# A minibinder for an Aeromonas NadR/Ttd14 AAA domain-containing protein

Target sequence: MRIGICGAHRTGKTTLARALAESTGLTLMDAGVSAVFRELGLEPSRTLSFADRMRVQDAILAKYLDLMAGAENVIIDRTPIDFIGYLLADLNQDHYQEEGASQWVVEYIERCIEVARQTMSLIVFVSPGIPLEMAEGKGLVDPGYIRGVNWLMRGALVDSGVTYGYLPPSYTDLDMRREWVEAMLQLRFQFKALKPKK

Starting binder: MSEFSEILKNFFKYIDDDDDDEEFYNGLKKLFNVMKRHIEKKYKKKGDEEEVEKRLEKLRKEFEEAFKEYKKLKKELKKKKQ

All structures and effects described here are computational predictions, and none has been confirmed by experiment.

## The two helices and their connecting loop

Changing binder asparagine 26 to lysine is predicted to be tolerated. Both side chains, on the second helix, only graze target Gln186, so the position seems to contribute little. The starting design remains the incumbent, the best design so far and the parent of the next mutant.

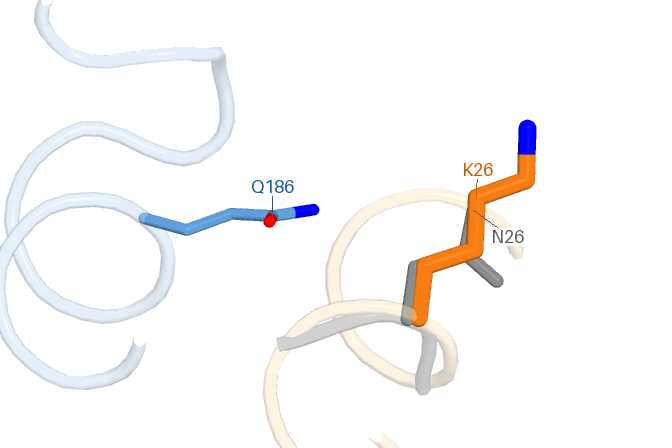
Asparagine 26 to lysine beside target Gln186, with the old side chain gray, the new one orange and target residues blue. Throughout, dashed lines are the polar contacts of just the one model drawn; a bond that most other predictions lack is treated as absent in the text.

Leucine 8 to arginine, in the binder's first helix, is predicted to weaken binding greatly. Leu8 only brushes target Leu187, yet the mutant has no reliable pose. A charge may be unwelcome beside this nonpolar residue, or the leucine may support the binder's own fold.

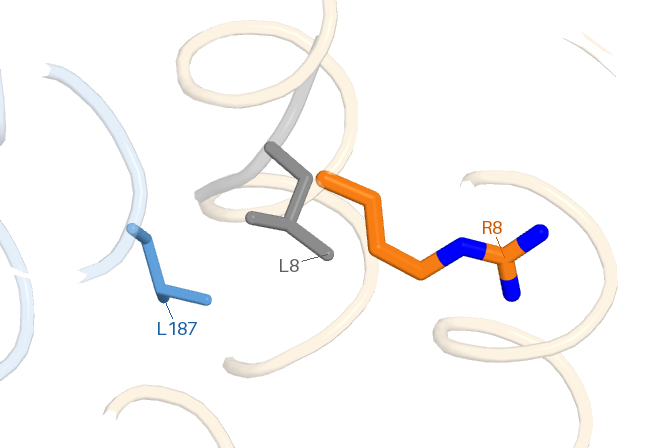
Leucine 8 to arginine, with target Leu187.

With glutamate 23 to valine, glycine 27 to phenylalanine and valine 34 to isoleucine, the modelled interface deteriorates. Along the binder's second helix, Val23 keeps the contact with target Gln190, and Phe27 covers target Ala183, Met184 and Leu187, where glycine made scant contact. Ile34 retains target Glu179 and Trp180 but loses Tyr171. Added packing is evidently no guarantee of improvement, though no single substitution can be blamed.

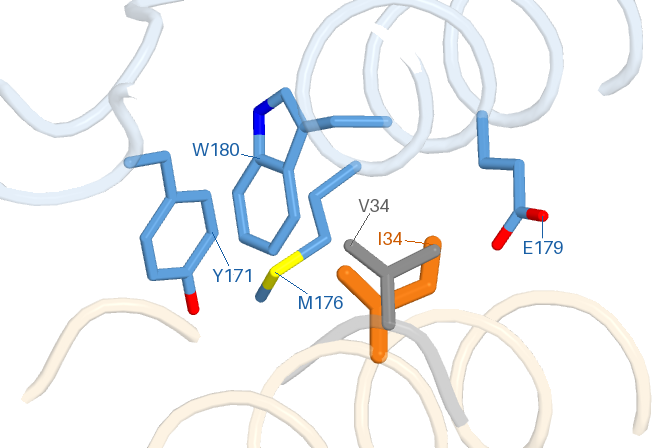
Valine 34 to isoleucine, with target Tyr171, Met176, Glu179 and Trp180.

Combining phenylalanine 11 to tyrosine, aspartate 20 to glutamate and arginine 37 to leucine is predicted to be severely damaging, leaving the pose uncertain. In the incumbent, binder Phe11 lies against target Thr163, Met184, Leu187, Arg188 and Phe191, while binder Arg37 forms a salt bridge with target Glu179. Burying a hydroxyl or removing that charge pair could each be costly. Binder Asp20, in the loop, hardly reaches target Gln190.

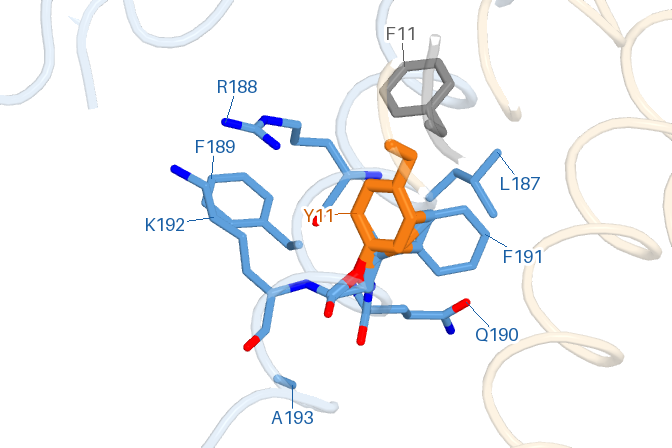
Phenylalanine 11 to tyrosine, with target residues Leu187 through Ala193.

Aspartate 19 to glycine leaves predicted binding about the same. The binder loop gives up a hydrogen bond to the backbone of target Lys192 and merely skims target Phe191. That bond appears dispensable, and the incumbent stays.

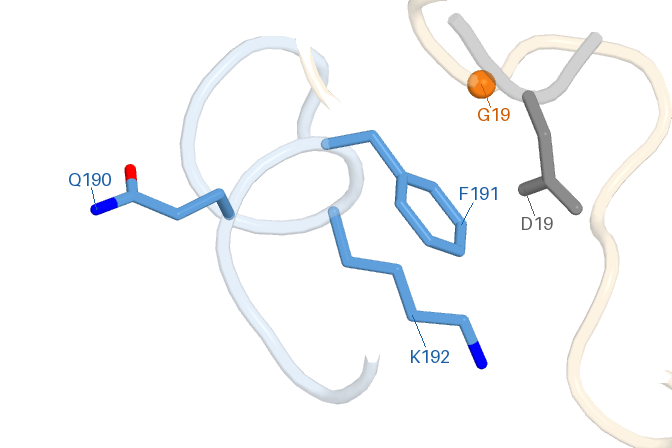
Aspartate 19 to glycine, with target Gln190, Phe191 and Lys192.

Glutamate 23 to leucine, phenylalanine 24 to serine and lysine 41 to tyrosine are together predicted to be neutral. Binder Leu23 adds target Lys192 to its contact with Gln190. Ser24 still hydrogen-bonds to target Gln190 but lacks the ring that packed there and against Leu187 and Phe191, while binder Tyr41 lets go of target Met176. The pose shifts, loosening the first helix's contacts and pairing binder Lys30 with target Glu182. Gains and losses may cancel, and the incumbent is kept.

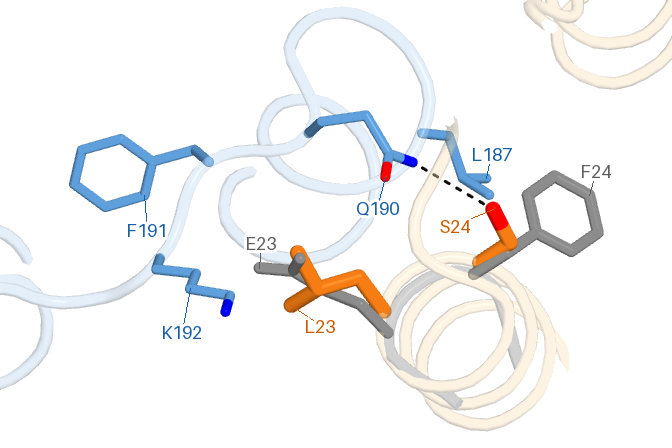
Glutamate 23 to leucine and phenylalanine 24 to serine, with the old binder laid onto the new pose beside target Leu187, Gln190, Phe191 and Lys192.

## Along the helical faces

The mutant carrying phenylalanine 11 to tyrosine, glycine 27 to isoleucine and arginine 37 to histidine is predicted to destabilize the complex sharply. Binder Tyr11 retains only target Leu187 and Arg188, and binder His37 exchanges the salt bridge for contact with target Met176. Binder Ile27 gains packing against target Gln186, Leu187 and Phe191, apparently without making up for these losses.

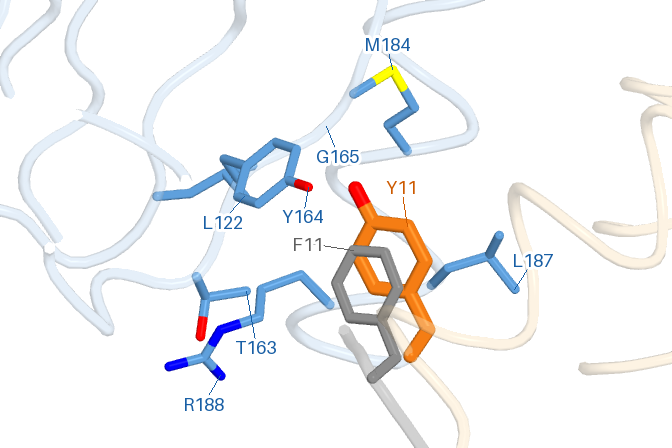
Phenylalanine 11 to tyrosine, with target residues including Leu122, Thr163, Met184, Leu187 and Arg188.

Glutamate 23 to tyrosine, phenylalanine 24 to leucine and methionine 35 to tryptophan are jointly predicted to weaken binding greatly. The first two alter binder residues resting on target Gln190, and the third puts a large ring where methionine just reached target Tyr171. Crowding is plausible, but no dependable pose emerges to show it.

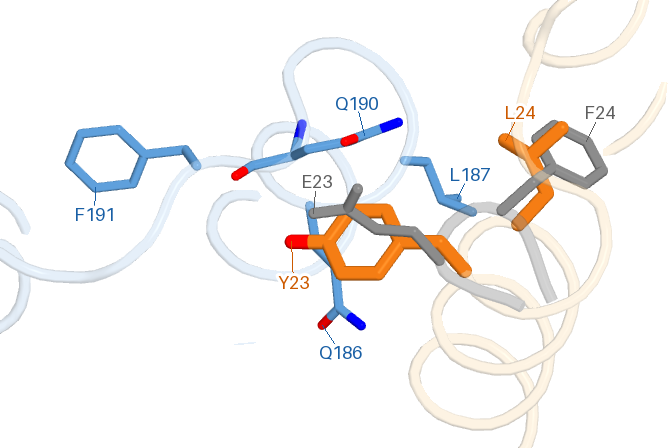
Glutamate 23 to tyrosine and phenylalanine 24 to leucine, with target Gln186, Leu187, Gln190 and Phe191.

Tyrosine 14 to arginine is predicted to be tolerated, without displacing the incumbent. This first-helix binder residue trades packing against target Phe191 and Leu194 for a hydrogen bond to target Thr163, suggesting that either kind of contact can serve.

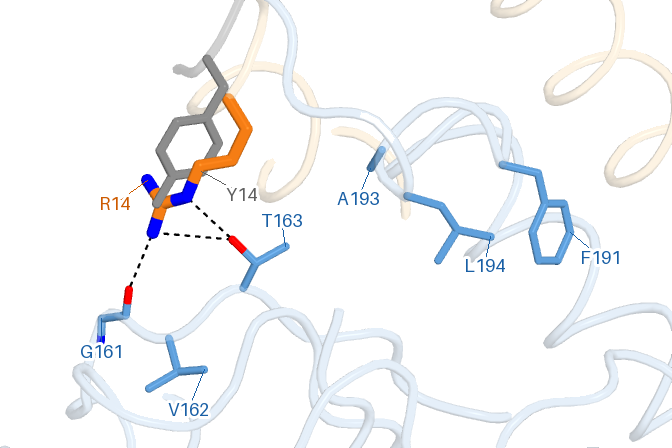
Tyrosine 14 to arginine, with target residues including Thr163, Phe191 and Leu194.

With phenylalanine 11 to leucine, glycine 27 to glutamine and arginine 37 to histidine, the modelled interface deteriorates badly and the pose is unresolved. The binder loses its extensively packed ring and the arginine paired with target Glu179, and gains a polar group near target Leu187. Because positions 11 and 37 again change together, their effects cannot be separated.

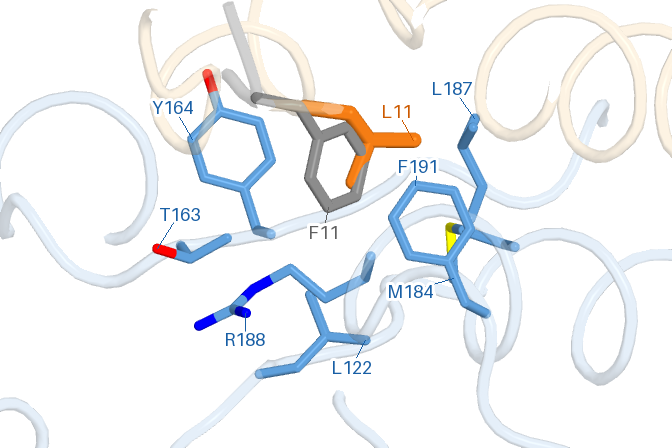
Phenylalanine 11 to leucine, with target residues including Thr163, Met184, Leu187, Arg188 and Phe191.

Leucine 8 to valine, lysine 30 to phenylalanine and methionine 35 to tyrosine are predicted to be highly damaging in combination. In the incumbent, binder Lys30 rests on target Ala183, while the other two make only glancing contacts. Rigid rings may fit poorly where flexible chains lay, but without a reliable pose the cause stays open.

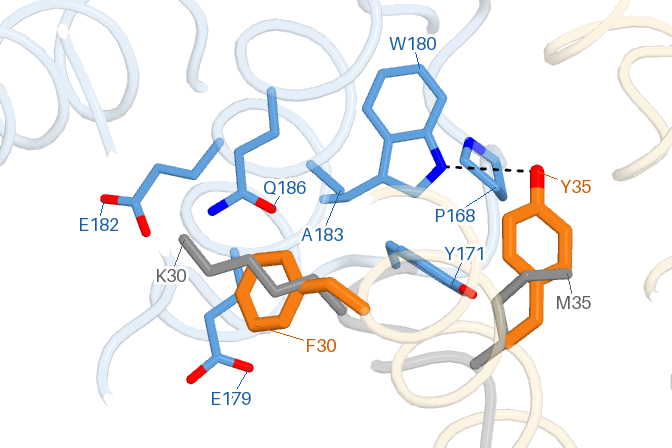
Lysine 30 to phenylalanine and methionine 35 to tyrosine, with target residues including Tyr171, Glu179, Glu182 and Ala183.

## Facing target Trp180 and Met184

Leucine 31 to arginine is predicted to destabilize the complex greatly. Binder Leu31 sits against target Trp180 and Met184, and the mutant finds no convincing pose. This nonpolar patch probably cannot accommodate a long, charged side chain.

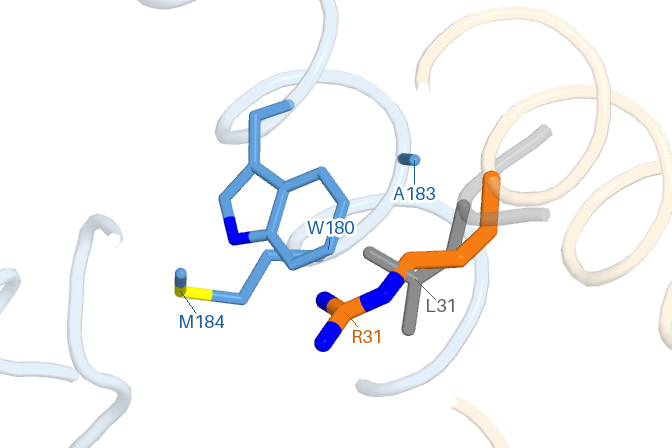
Leucine 31 to arginine, with target Trp180, Ala183 and Met184.

Isoleucine 7 to arginine, methionine 35 to phenylalanine and arginine 37 to lysine together are predicted to weaken binding severely. Binder Ile7 packs against target Met184, so arginine would bring charge to the same patch. Lysine preserves the charge at binder position 37, though with shorter reach, and Phe35 adds rigid bulk. The pose is too uncertain to distinguish these effects.

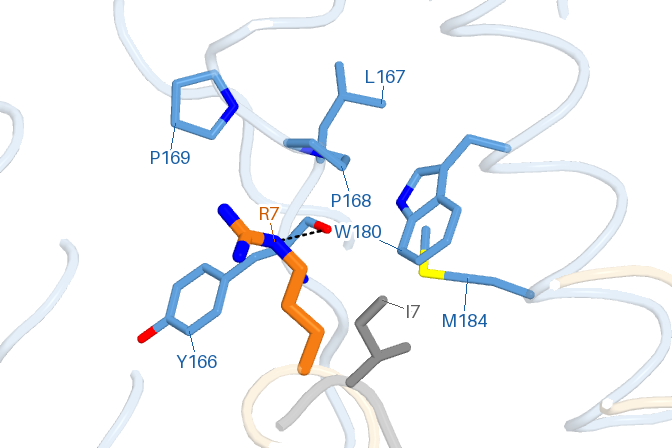
Isoleucine 7 to arginine, with target residues including Tyr166, Trp180 and Met184.

## Around target Gln190 and Leu187

Glutamate 23 to methionine makes little difference to predicted binding. Binder Met23 extends beyond target Gln190 to Phe191 and Lys192 and gains a backbone hydrogen bond with Gln186. Meanwhile, binder Phe11, Tyr14 and Phe24 all leave target Phe191. The incumbent is unchanged.

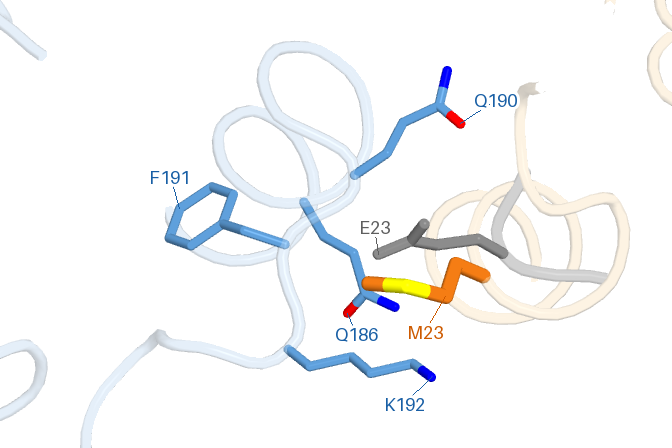
Glutamate 23 to methionine, with target Gln186, Gln190, Phe191 and Lys192.

Glutamate 23 to valine, on its own, is predicted to strengthen binding greatly, and this mutant becomes the incumbent. Binder Val23 packs against target Gln190 and Lys192. Farther along the helix, binder Lys30 now lies against target Glu179 and forms a salt bridge with Glu182, while the binder's aromatic contacts with target Phe191 disappear.

Methionine also removes the negative charge, so valine's compact, branched shape may be what seats the helix better. The contacts do not fully explain the gain, since the Lys30 salt bridge also appeared in the neutral Leu23 mutant. The result does suggest that Phe27, Ile34 or both masked valine's benefit earlier.

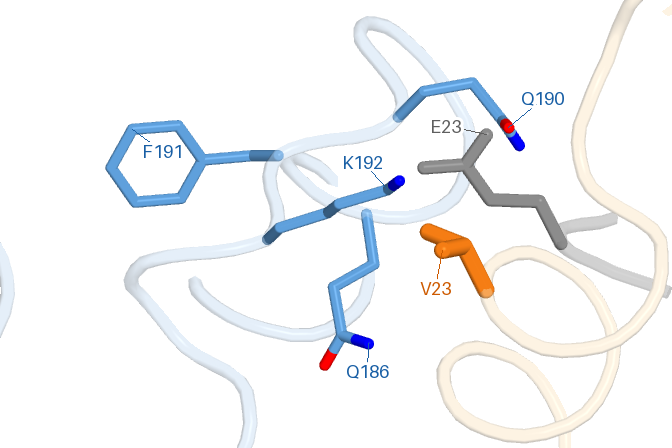
Glutamate 23 to valine, with target Gln186, Gln190, Phe191 and Lys192.

On this Val23 background, isoleucine 7 to leucine, aspartate 19 to methionine and leucine 31 to alanine are predicted to be advantageous, and all are carried forward. Binder Leu7 keeps target Trp180 and exchanges Met184 for Leu187, while Met19 rests on target Gln190 as aspartate did. Binder Ala31 retains target Trp180 but gives up Met184. Binder Met35 now reaches Trp180 too, although binder Phe11 loses target Leu187. The smaller alanine may let its neighbors repack, but the credit belongs to the set.

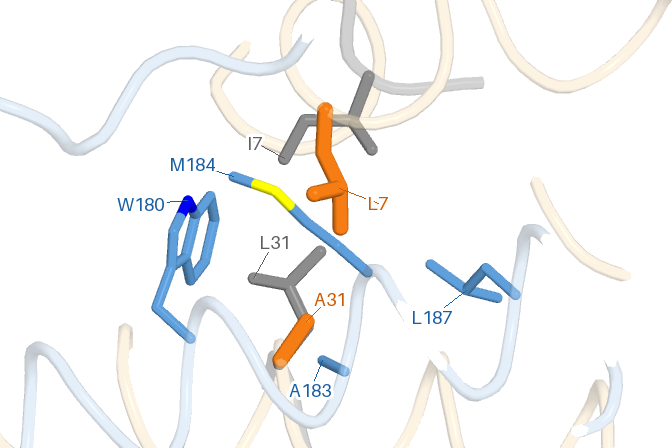
Isoleucine 7 to leucine and leucine 31 to alanine, with target Trp180, Ala183, Met184 and Leu187.

## What this target wants from a binder

The best design carries Leu7, Met19, Val23 and Ala31. It has a confidently modelled interface and is predicted to bind far better than the starting design.

Final binder: MSEFSELLKNFFKYIDDDMDDEVFYNGLKKAFNVMKRHIEKKYKKKGDEEEVEKRLEKLRKEFEEAFKEYKKLKKELKKKKQ

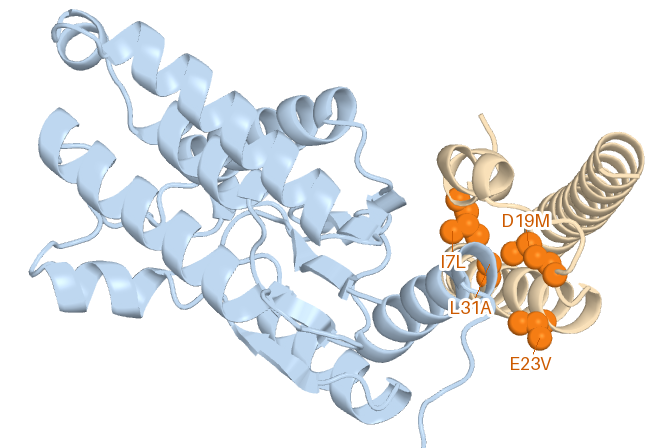
The final complex, with the target pale blue, the binder pale orange and the side chains that differ from the start as orange spheres.

The predictions favor nonpolar coverage of the target helix bearing Trp180, Met184 and Leu187. Binder Leu7, Ala31, Val34 and Met35 surround target Trp180, and binder Leu7, Leu8, Phe24 and Leu28 cover target Leu187. Binder Phe11 sits among target Leu122, Thr163, Met184 and Arg188. Beside target Gln190, a compact valine at binder position 23 gives the clearest single gain.

Polar side chains suit the margins. Binder Lys30 and Arg37 pair with target Glu182 and Glu179, respectively, while binder Asn10, Tyr14 and His38 hydrogen-bond to the target's Tyr164 backbone, Thr163 and Ser170. Binder positions 14, 19 and 26 tolerate change, and packing against target Phe191 appears optional.

The predictions argue most directly against arginine at binder positions 8 and 31. On the weaker evidence of combined substitutions, they also favor keeping Phe11 and Arg37 and avoiding charge at position 7, larger residues at 27 and aromatic rings at 35.